A protein surface crowded with lysines poses an awkward chemical problem. Their charged tips invite acidic partners, but exposed salt bridges must compete with water, and any nonpolar patches nearby need a different kind of side chain. This site on the energy transducer TonB, from an unclassified Shewanella, offered that mixture to a 79-residue minibinder.

Target sequence: MKILLLFVVVLLATPQISEAKTRNVYGEVVVTDVEANSATHWQRERQEQPVYPIELARGGVQGCSIVSFDISAGGDTENVEVISSVPNKHLGKYTKKIVKKWNWQSVNDEVITSLEKRTFRIDYCLGGESAAATAAQCKAQVLLNCS

Starting binder: MTKEELEKEADKYIDKLMDDYDGLFSSLEKAKKVAKEVAEKLKVNEEDLEIIYDVALEYYVYENRNKEDREALKEYLKQ

Every structure and every effect on binding described here came from computation, not from experiment.

In the starting model, acidic residues in and just after the binder's first helix paired with the target's Lys89, Lys93, Lys97 and Lys100. The binder's third helix and the following loop met a patch including the target's Arg58, Val61, His90 and Tyr94. Each mutant was built on the best design so far and compared with it.

The first mutant, Y62S, shrank a third-helix tyrosine that rested against the target's Val61, Asn88 and His90 and hydrogen-bonded to Asn88. The resulting binder was predicted to be about as tight as the starting design. Serine kept only the His90 contact, suggesting that the tyrosine's other interactions contributed little on balance. The starting design stayed in place.

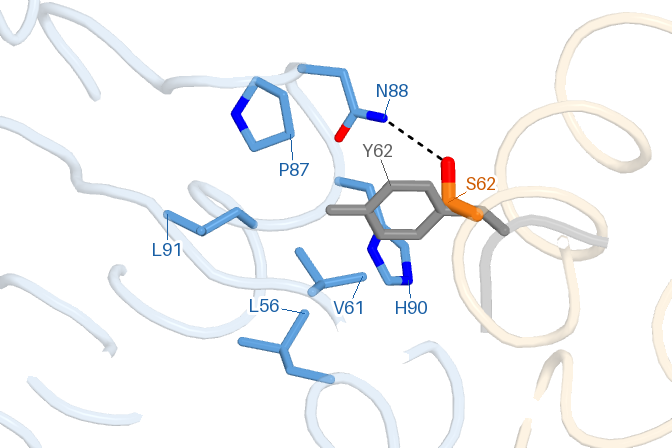
Y62S beside the target's Val61, Asn88 and His90, with the old side chain gray, the new one orange and target residues blue. The close-ups each come from a single predicted structure, whose polar contacts are dashed; only those that persist from model to model count as bonds in the text.

D19S+E63V+R65K altered three charged binder residues. Asp19 had paired with the target's Lys100, and Arg65 had touched Gly59 and hydrogen-bonded to the backbone of Arg58. Glu63 had lain against the target's Glu55 and Tyr94, with a hydrogen bond to Tyr94 and both a salt bridge and a backbone hydrogen bond to Arg58. For the complex, this was a strongly affinity-reducing change in the prediction. No reliable binding arrangement emerged. Removing acids from a basic site was a plausible cause, though no single mutation could be blamed.

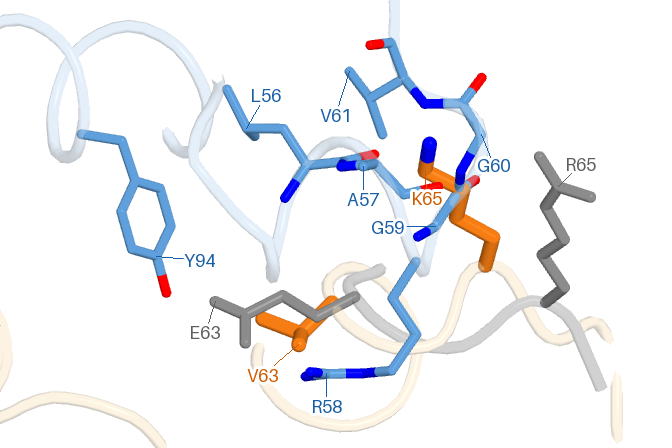
E63V and R65K, laid onto the earlier design's pose, near the target's Arg58, Gly59 and Tyr94.

Y21F+E63K took the hydroxyl off loop residue Tyr21, which had a backbone hydrogen bond with the target's Lys97, and reversed the charge of the binder's Glu63. Under this variant, the modelled interaction was heavily disfavoured. There was no trustworthy complex to inspect, but a lysine facing the target's Arg58 could have turned attraction into repulsion.

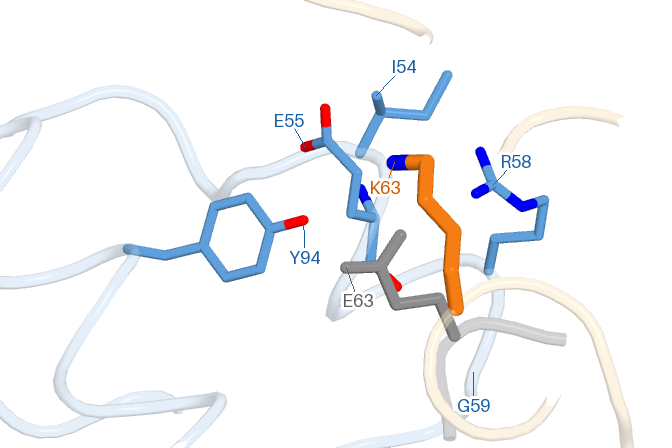
E63K, laid onto the earlier design's pose, with the target's Glu55, Arg58 and Tyr94.

F25V+Y62I replaced two binder rings with branched aliphatic side chains. Phe25, in a loop, had no persistent target contact, while Tyr62 met the target's Val61, Asn88 and His90. The change was predicted to hurt binding badly, and the binder's placement became uncertain. Since serine had been tolerated at 62, losing that ring was an insufficient explanation. Isoleucine's shape or a disturbance around Phe25 might have been responsible.

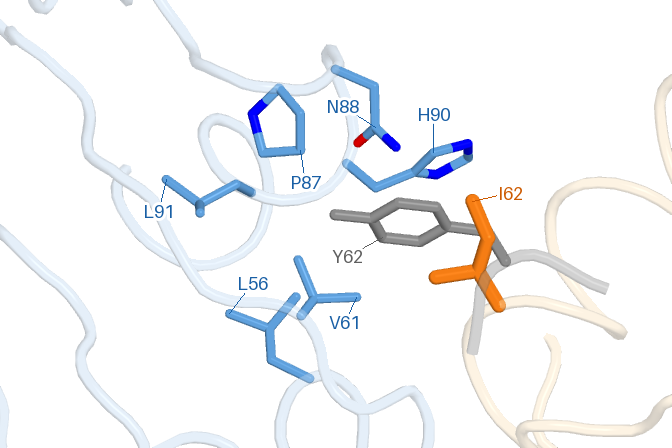
Y62I among the target's Val61, Asn88 and His90.

E58A+E63R+N64K made the end of the third helix and the adjoining loop more positive. The binder's Glu58 had only grazed the target's His90, while Glu63 and Asn64 both bonded to the target's Arg58. Taken as a set, the mutations appeared to disfavor binding sharply in the calculation. No dependable pose was found, perhaps because two new cations had been placed by an arginine.

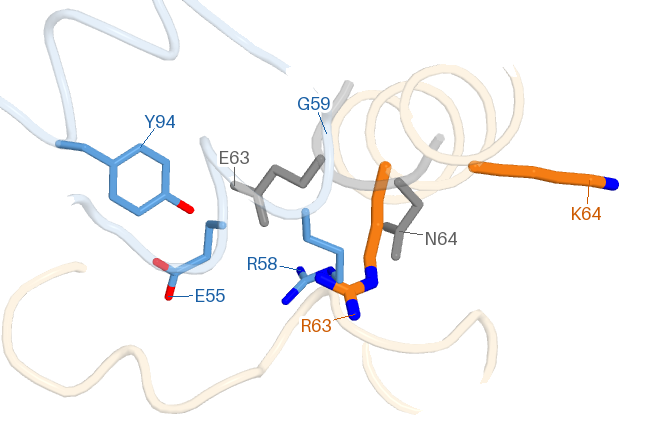
E63R and N64K, laid onto the earlier design's pose, near the target's Glu55 and Arg58.

D22Y exchanged a loop aspartate, salt-bridged to the target's Lys97, for a bulky neutral ring. In terms of predicted binding, it was a step backward. The model could not place the mutant with confidence. This lone mutation pointed to position 22 itself, although the lost charge and the added bulk could not be separated.

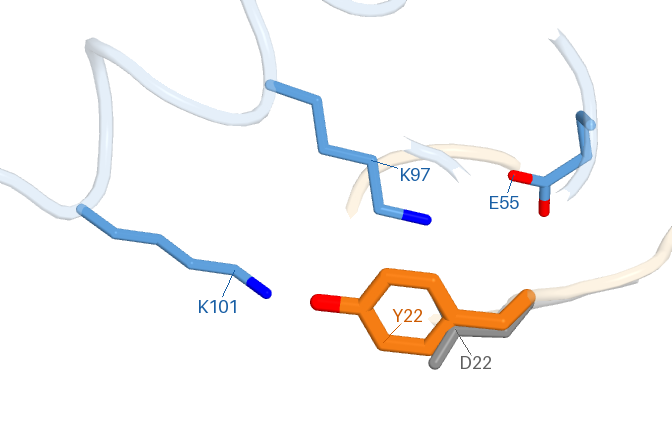
D22Y, laid onto the earlier design's pose, with the target's Glu55, Lys97 and Lys101.

F25Y added just a hydroxyl to the binder's Phe25, which had no lasting hold on the target. The resulting binder was predicted to be far looser, with no convincing pose. Contacts did not explain this. Phe25 may have supported the binder's own loop, which would also fit the earlier result with valine there. The starting design was still the best design so far.

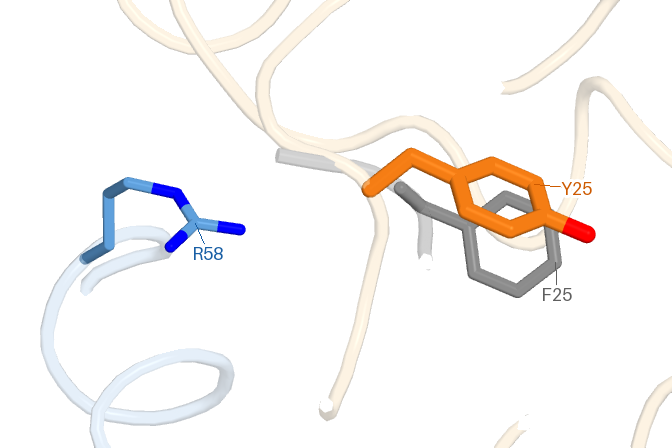
F25Y, laid onto the earlier design's pose, near the target's Arg58.

Y53L+Y62F+L73G removed the hydroxyl that linked the binder's Tyr62 to the target's Asn88. It also changed Tyr53 in the third helix and Leu73 in the fourth, neither in regular contact with the target. The combination was affinity-enhancing in the model, and all three mutations were carried forward.

The binder shifted, and Phe62 reached the target's Leu56 and Leu91 as well as Val61, Asn88 and His90. The binder's Tyr59 gained a hydrogen bond to the target's Lys93, while Glu63 lost its backbone hydrogen bond with Arg58. A ring without a hydroxyl may have settled more easily among nonpolar side chains, but the other two mutations could also have driven the shift.

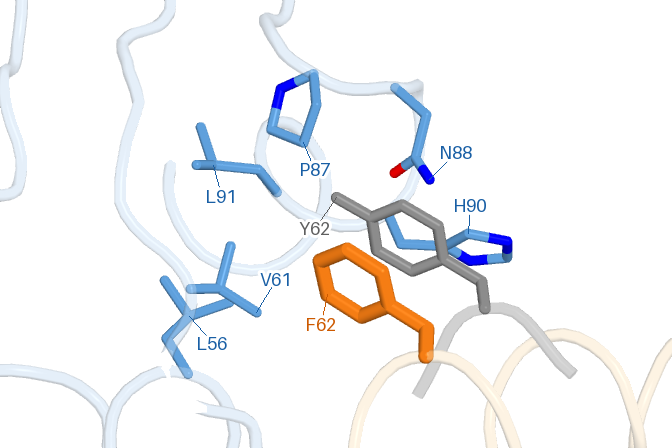
Y62F with the target's Leu56, Val61, Asn88, His90 and Leu91.

D22E+E63H lengthened one binder acid and replaced another. Asp22 paired with the target's Lys97 but also sat near the like-charged Glu55. Glu63 still bridged to the target's Arg58, bonded to Tyr94 and made a backbone bond with Gly59. Under this variant, the predicted interaction was strongly disfavoured, and no credible complex formed. A longer acid might have approached Glu55 too closely, and histidine would not have preserved the Arg58 salt bridge.

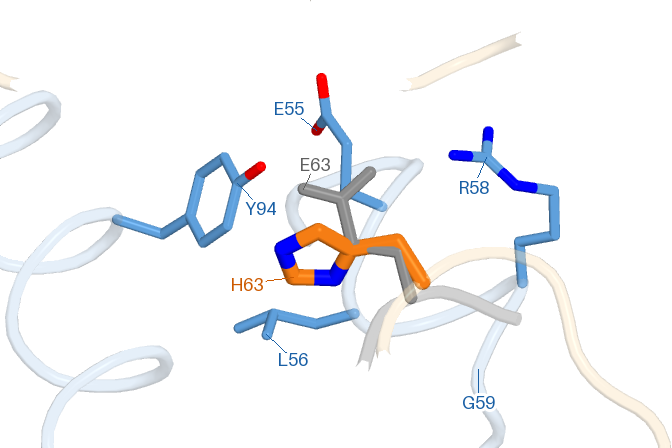
E63H, laid onto the earlier design's pose, near the target's Glu55, Arg58, Gly59 and Tyr94.

M18L+F62M changed the binder's first-helix Met18, which lay against the target's Lys93 and Tyr94, along with the newly seated Phe62. The change hurt computed binding severely. Leu18 retained methionine's contacts, but Met62 touched only the target's His90. The binder's Tyr59 lost its hydrogen bond to Lys93, while Asp11 gained a backbone bond to that lysine. Lost packing at 62 seemed the likelier cause in this pose, though it was not tested alone.

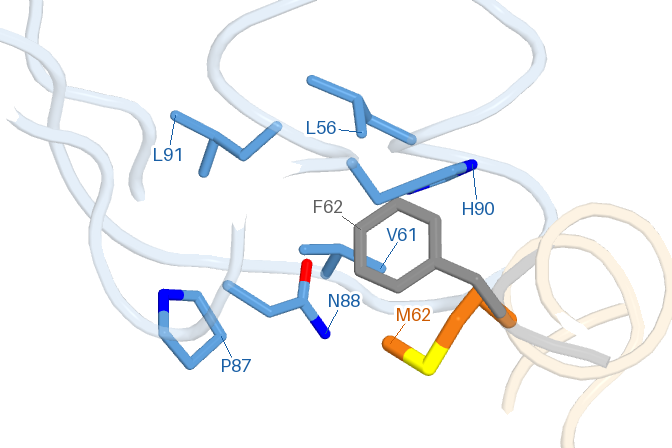
F62M beside the target's Leu56, Val61, His90 and Leu91.

R65P+Y76K replaced the binder's loop residue Arg65, by then only skimming the target's Gly59 and Gly60, and fourth-helix Tyr76, which had no stable target contact. Taken together, they appeared to favor binding in the model, and both were kept. Pro65 merely brushed the target's Arg58 and Lys76 found no steady partner, but the binder's Phe62 now also met the target's Tyr94. Proline may have stiffened the loop, although the contacts could not assign the credit.

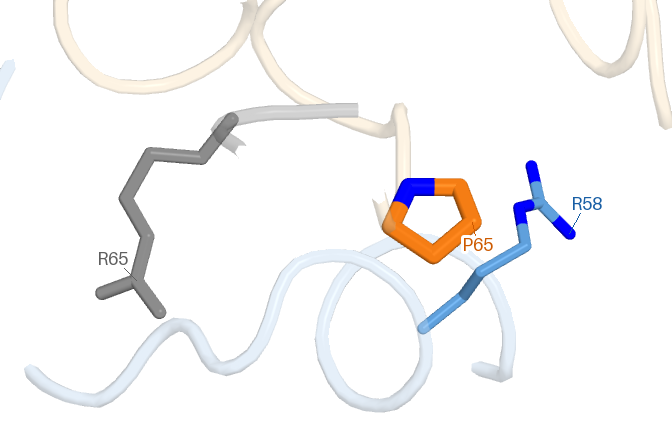
R65P near the target's Arg58, with the old binder laid onto the new pose.

N66S shortened the next residue in that binder loop, an asparagine with no consistent target contact. In terms of predicted binding, it was a large improvement and became the best design so far. Ser66 made no regular contact either, but the pose moved. The binder's Asp15 now leaned on the target's Lys93, and Pro65 on Val61. The gain came even though Glu63 lost its salt bridge to the target's Arg58 and Asp22 again approached Glu55. The effect was presumably indirect, perhaps through the loop's preferred shape.

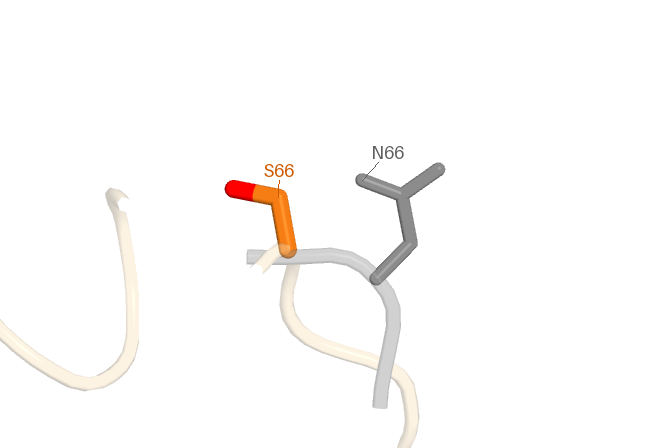
N66S, with the old binder laid onto the new pose and no target residue close enough to be drawn.

D11E+R70Y+K76Y touched both ends of the binder. Asp11 paired with the target's Lys89 and lay against Lys93. In the fourth helix, Arg70 now rested on the target's Gly60, and Lys76 packed against Pro87 and hydrogen-bonded to its backbone. The resulting binder was predicted to be looser and was set aside. Glu11 bridged to both lysines, but neither new tyrosine held on to the target, and the binder's Asp15, Met18 and Pro65 each lost an interaction. Those losses probably outweighed the extra charge pairing.

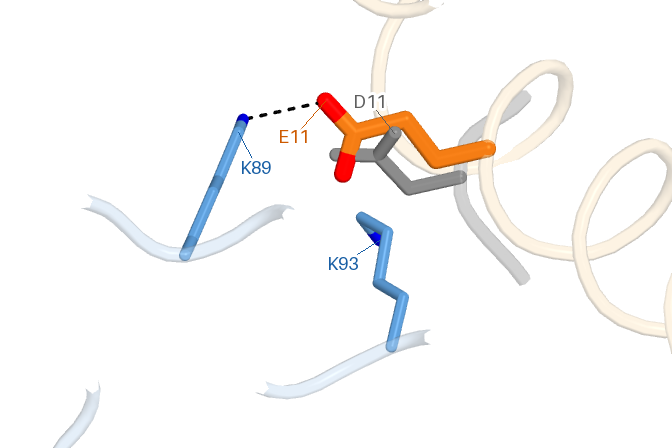
D11E facing the target's Lys89 and Lys93.

E63G+K74Q removed the side chain of the binder's Glu63, still engaged with the target's Glu55 and Tyr94, and neutralized fourth-helix Lys74, which grazed Gln62. The pair was affinity-neutral in the prediction and was not adopted. Both new residues made only faint contacts. The binder's Phe62 picked up the target's Pro87 and Leu77 picked up Cys64, while a backbone bond with Glu55 passed from Gly23 to Phe25 and Asp22 no longer crowded that acid. Glu63 thus looked dispensable here, possibly because its Arg58 salt bridge had already gone.

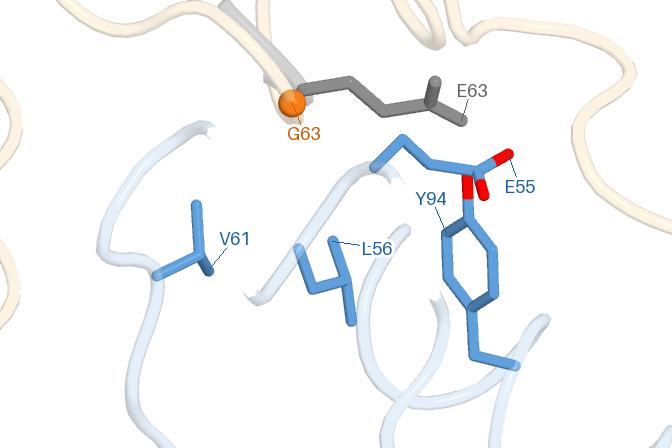
E63G with the target's Glu55, Leu56, Val61 and Tyr94.

G23R+L77H changed the binder's loop residue Gly23, which had a backbone hydrogen bond with the target's Glu55, and fourth-helix Leu77, which sat on Gln62, Gly63 and Val86. Under this variant, the computed interaction was disfavoured. Arg23 kept the bond and added packing against the target's Ile54 and Glu55, while His77 traded leucine's packing for a hydrogen bond to Gln141. The binder's Phe62 exchanged the target's Tyr94 for Pro87, Asn64 bonded to Arg58, and Pro65 and Arg70 lost contacts. The new polar bonds may have been poor compensation for the lost packing.

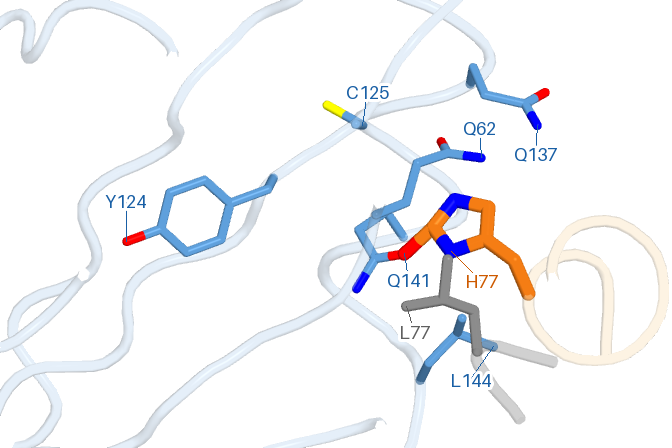
L77H near the target's Gln62 and Gln141, with the old binder laid onto the new pose.

D11N+Y21E removed the charge from the binder's Asp11, partner of the target's Lys89, and put an acid in place of Tyr21, which had a backbone bond with Lys97. The change was predicted to be neutral for binding and was not kept. Asn11 only brushed the target's Lys89 and Lys93, Glu21 preserved the backbone bond, and the binder's Glu58 came to rest on His90. Either the Lys89 salt bridge mattered little or the other changes offset its loss.

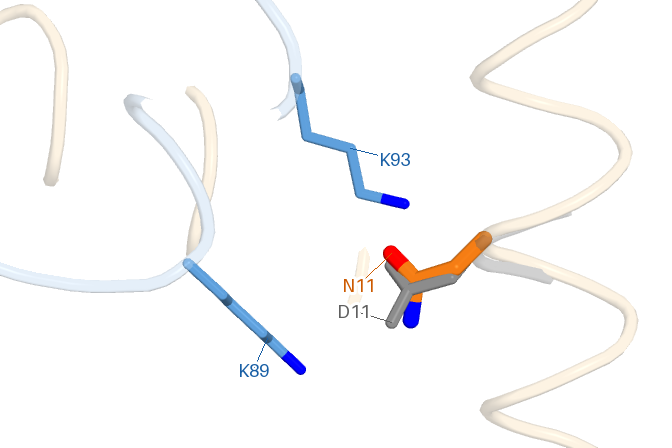
D11N beside the target's Lys89 and Lys93.

The best design overall carried Y53L+Y62F+R65P+N66S+L73G+Y76K. It had a confidently modelled interface and was predicted to bind far better than the start.

Final binder: MTKEELEKEADKYIDKLMDDYDGLFSSLEKAKKVAKEVAEKLKVNEEDLEIILDVALEYYVFENPSKEDREAGKEKLKQ

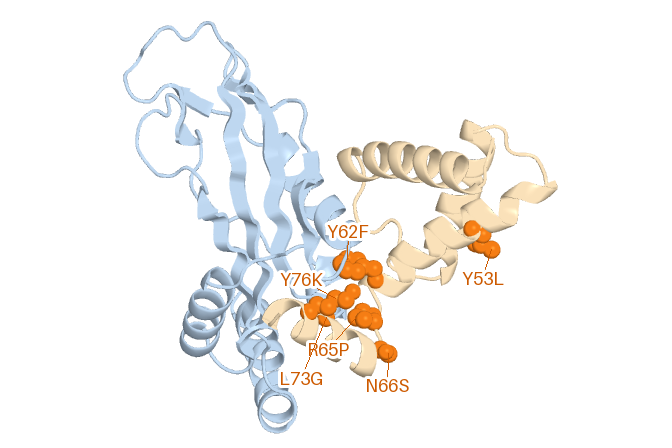
The final complex, with the target pale blue, the binder pale orange and side chains that differ from the start as orange spheres.

For this target, the predictions favored an acidic edge beside a well-packed nonpolar patch. The binder's Asp15, Asp19 and Asp22 met the target's Lys93, Lys96, Lys97 and Lys100, while the charge on Asp11 seemed more negotiable. Phenylalanine at binder position 62 reached across the target's Leu56, Val61, His90, Leu91 and Tyr94, with the binder's Met18 and Tyr59 packing nearby. The long side chains of the binder's Arg70 and Lys76, along with nonpolar Leu77, extended the interface toward the target's Gly60, Pro87 and Val86.

The models also favored keeping binder residues that seemed to work indirectly: Phe25, and Ser66 next to Pro65. They argued against tyrosine at 22 or 25 and, less directly, against cations at 63, isoleucine or methionine at 62, and histidine at 77. The largest predicted gain came from a residue with no steady target contact, so the loops that position the interface deserved as much attention as the side chains within it.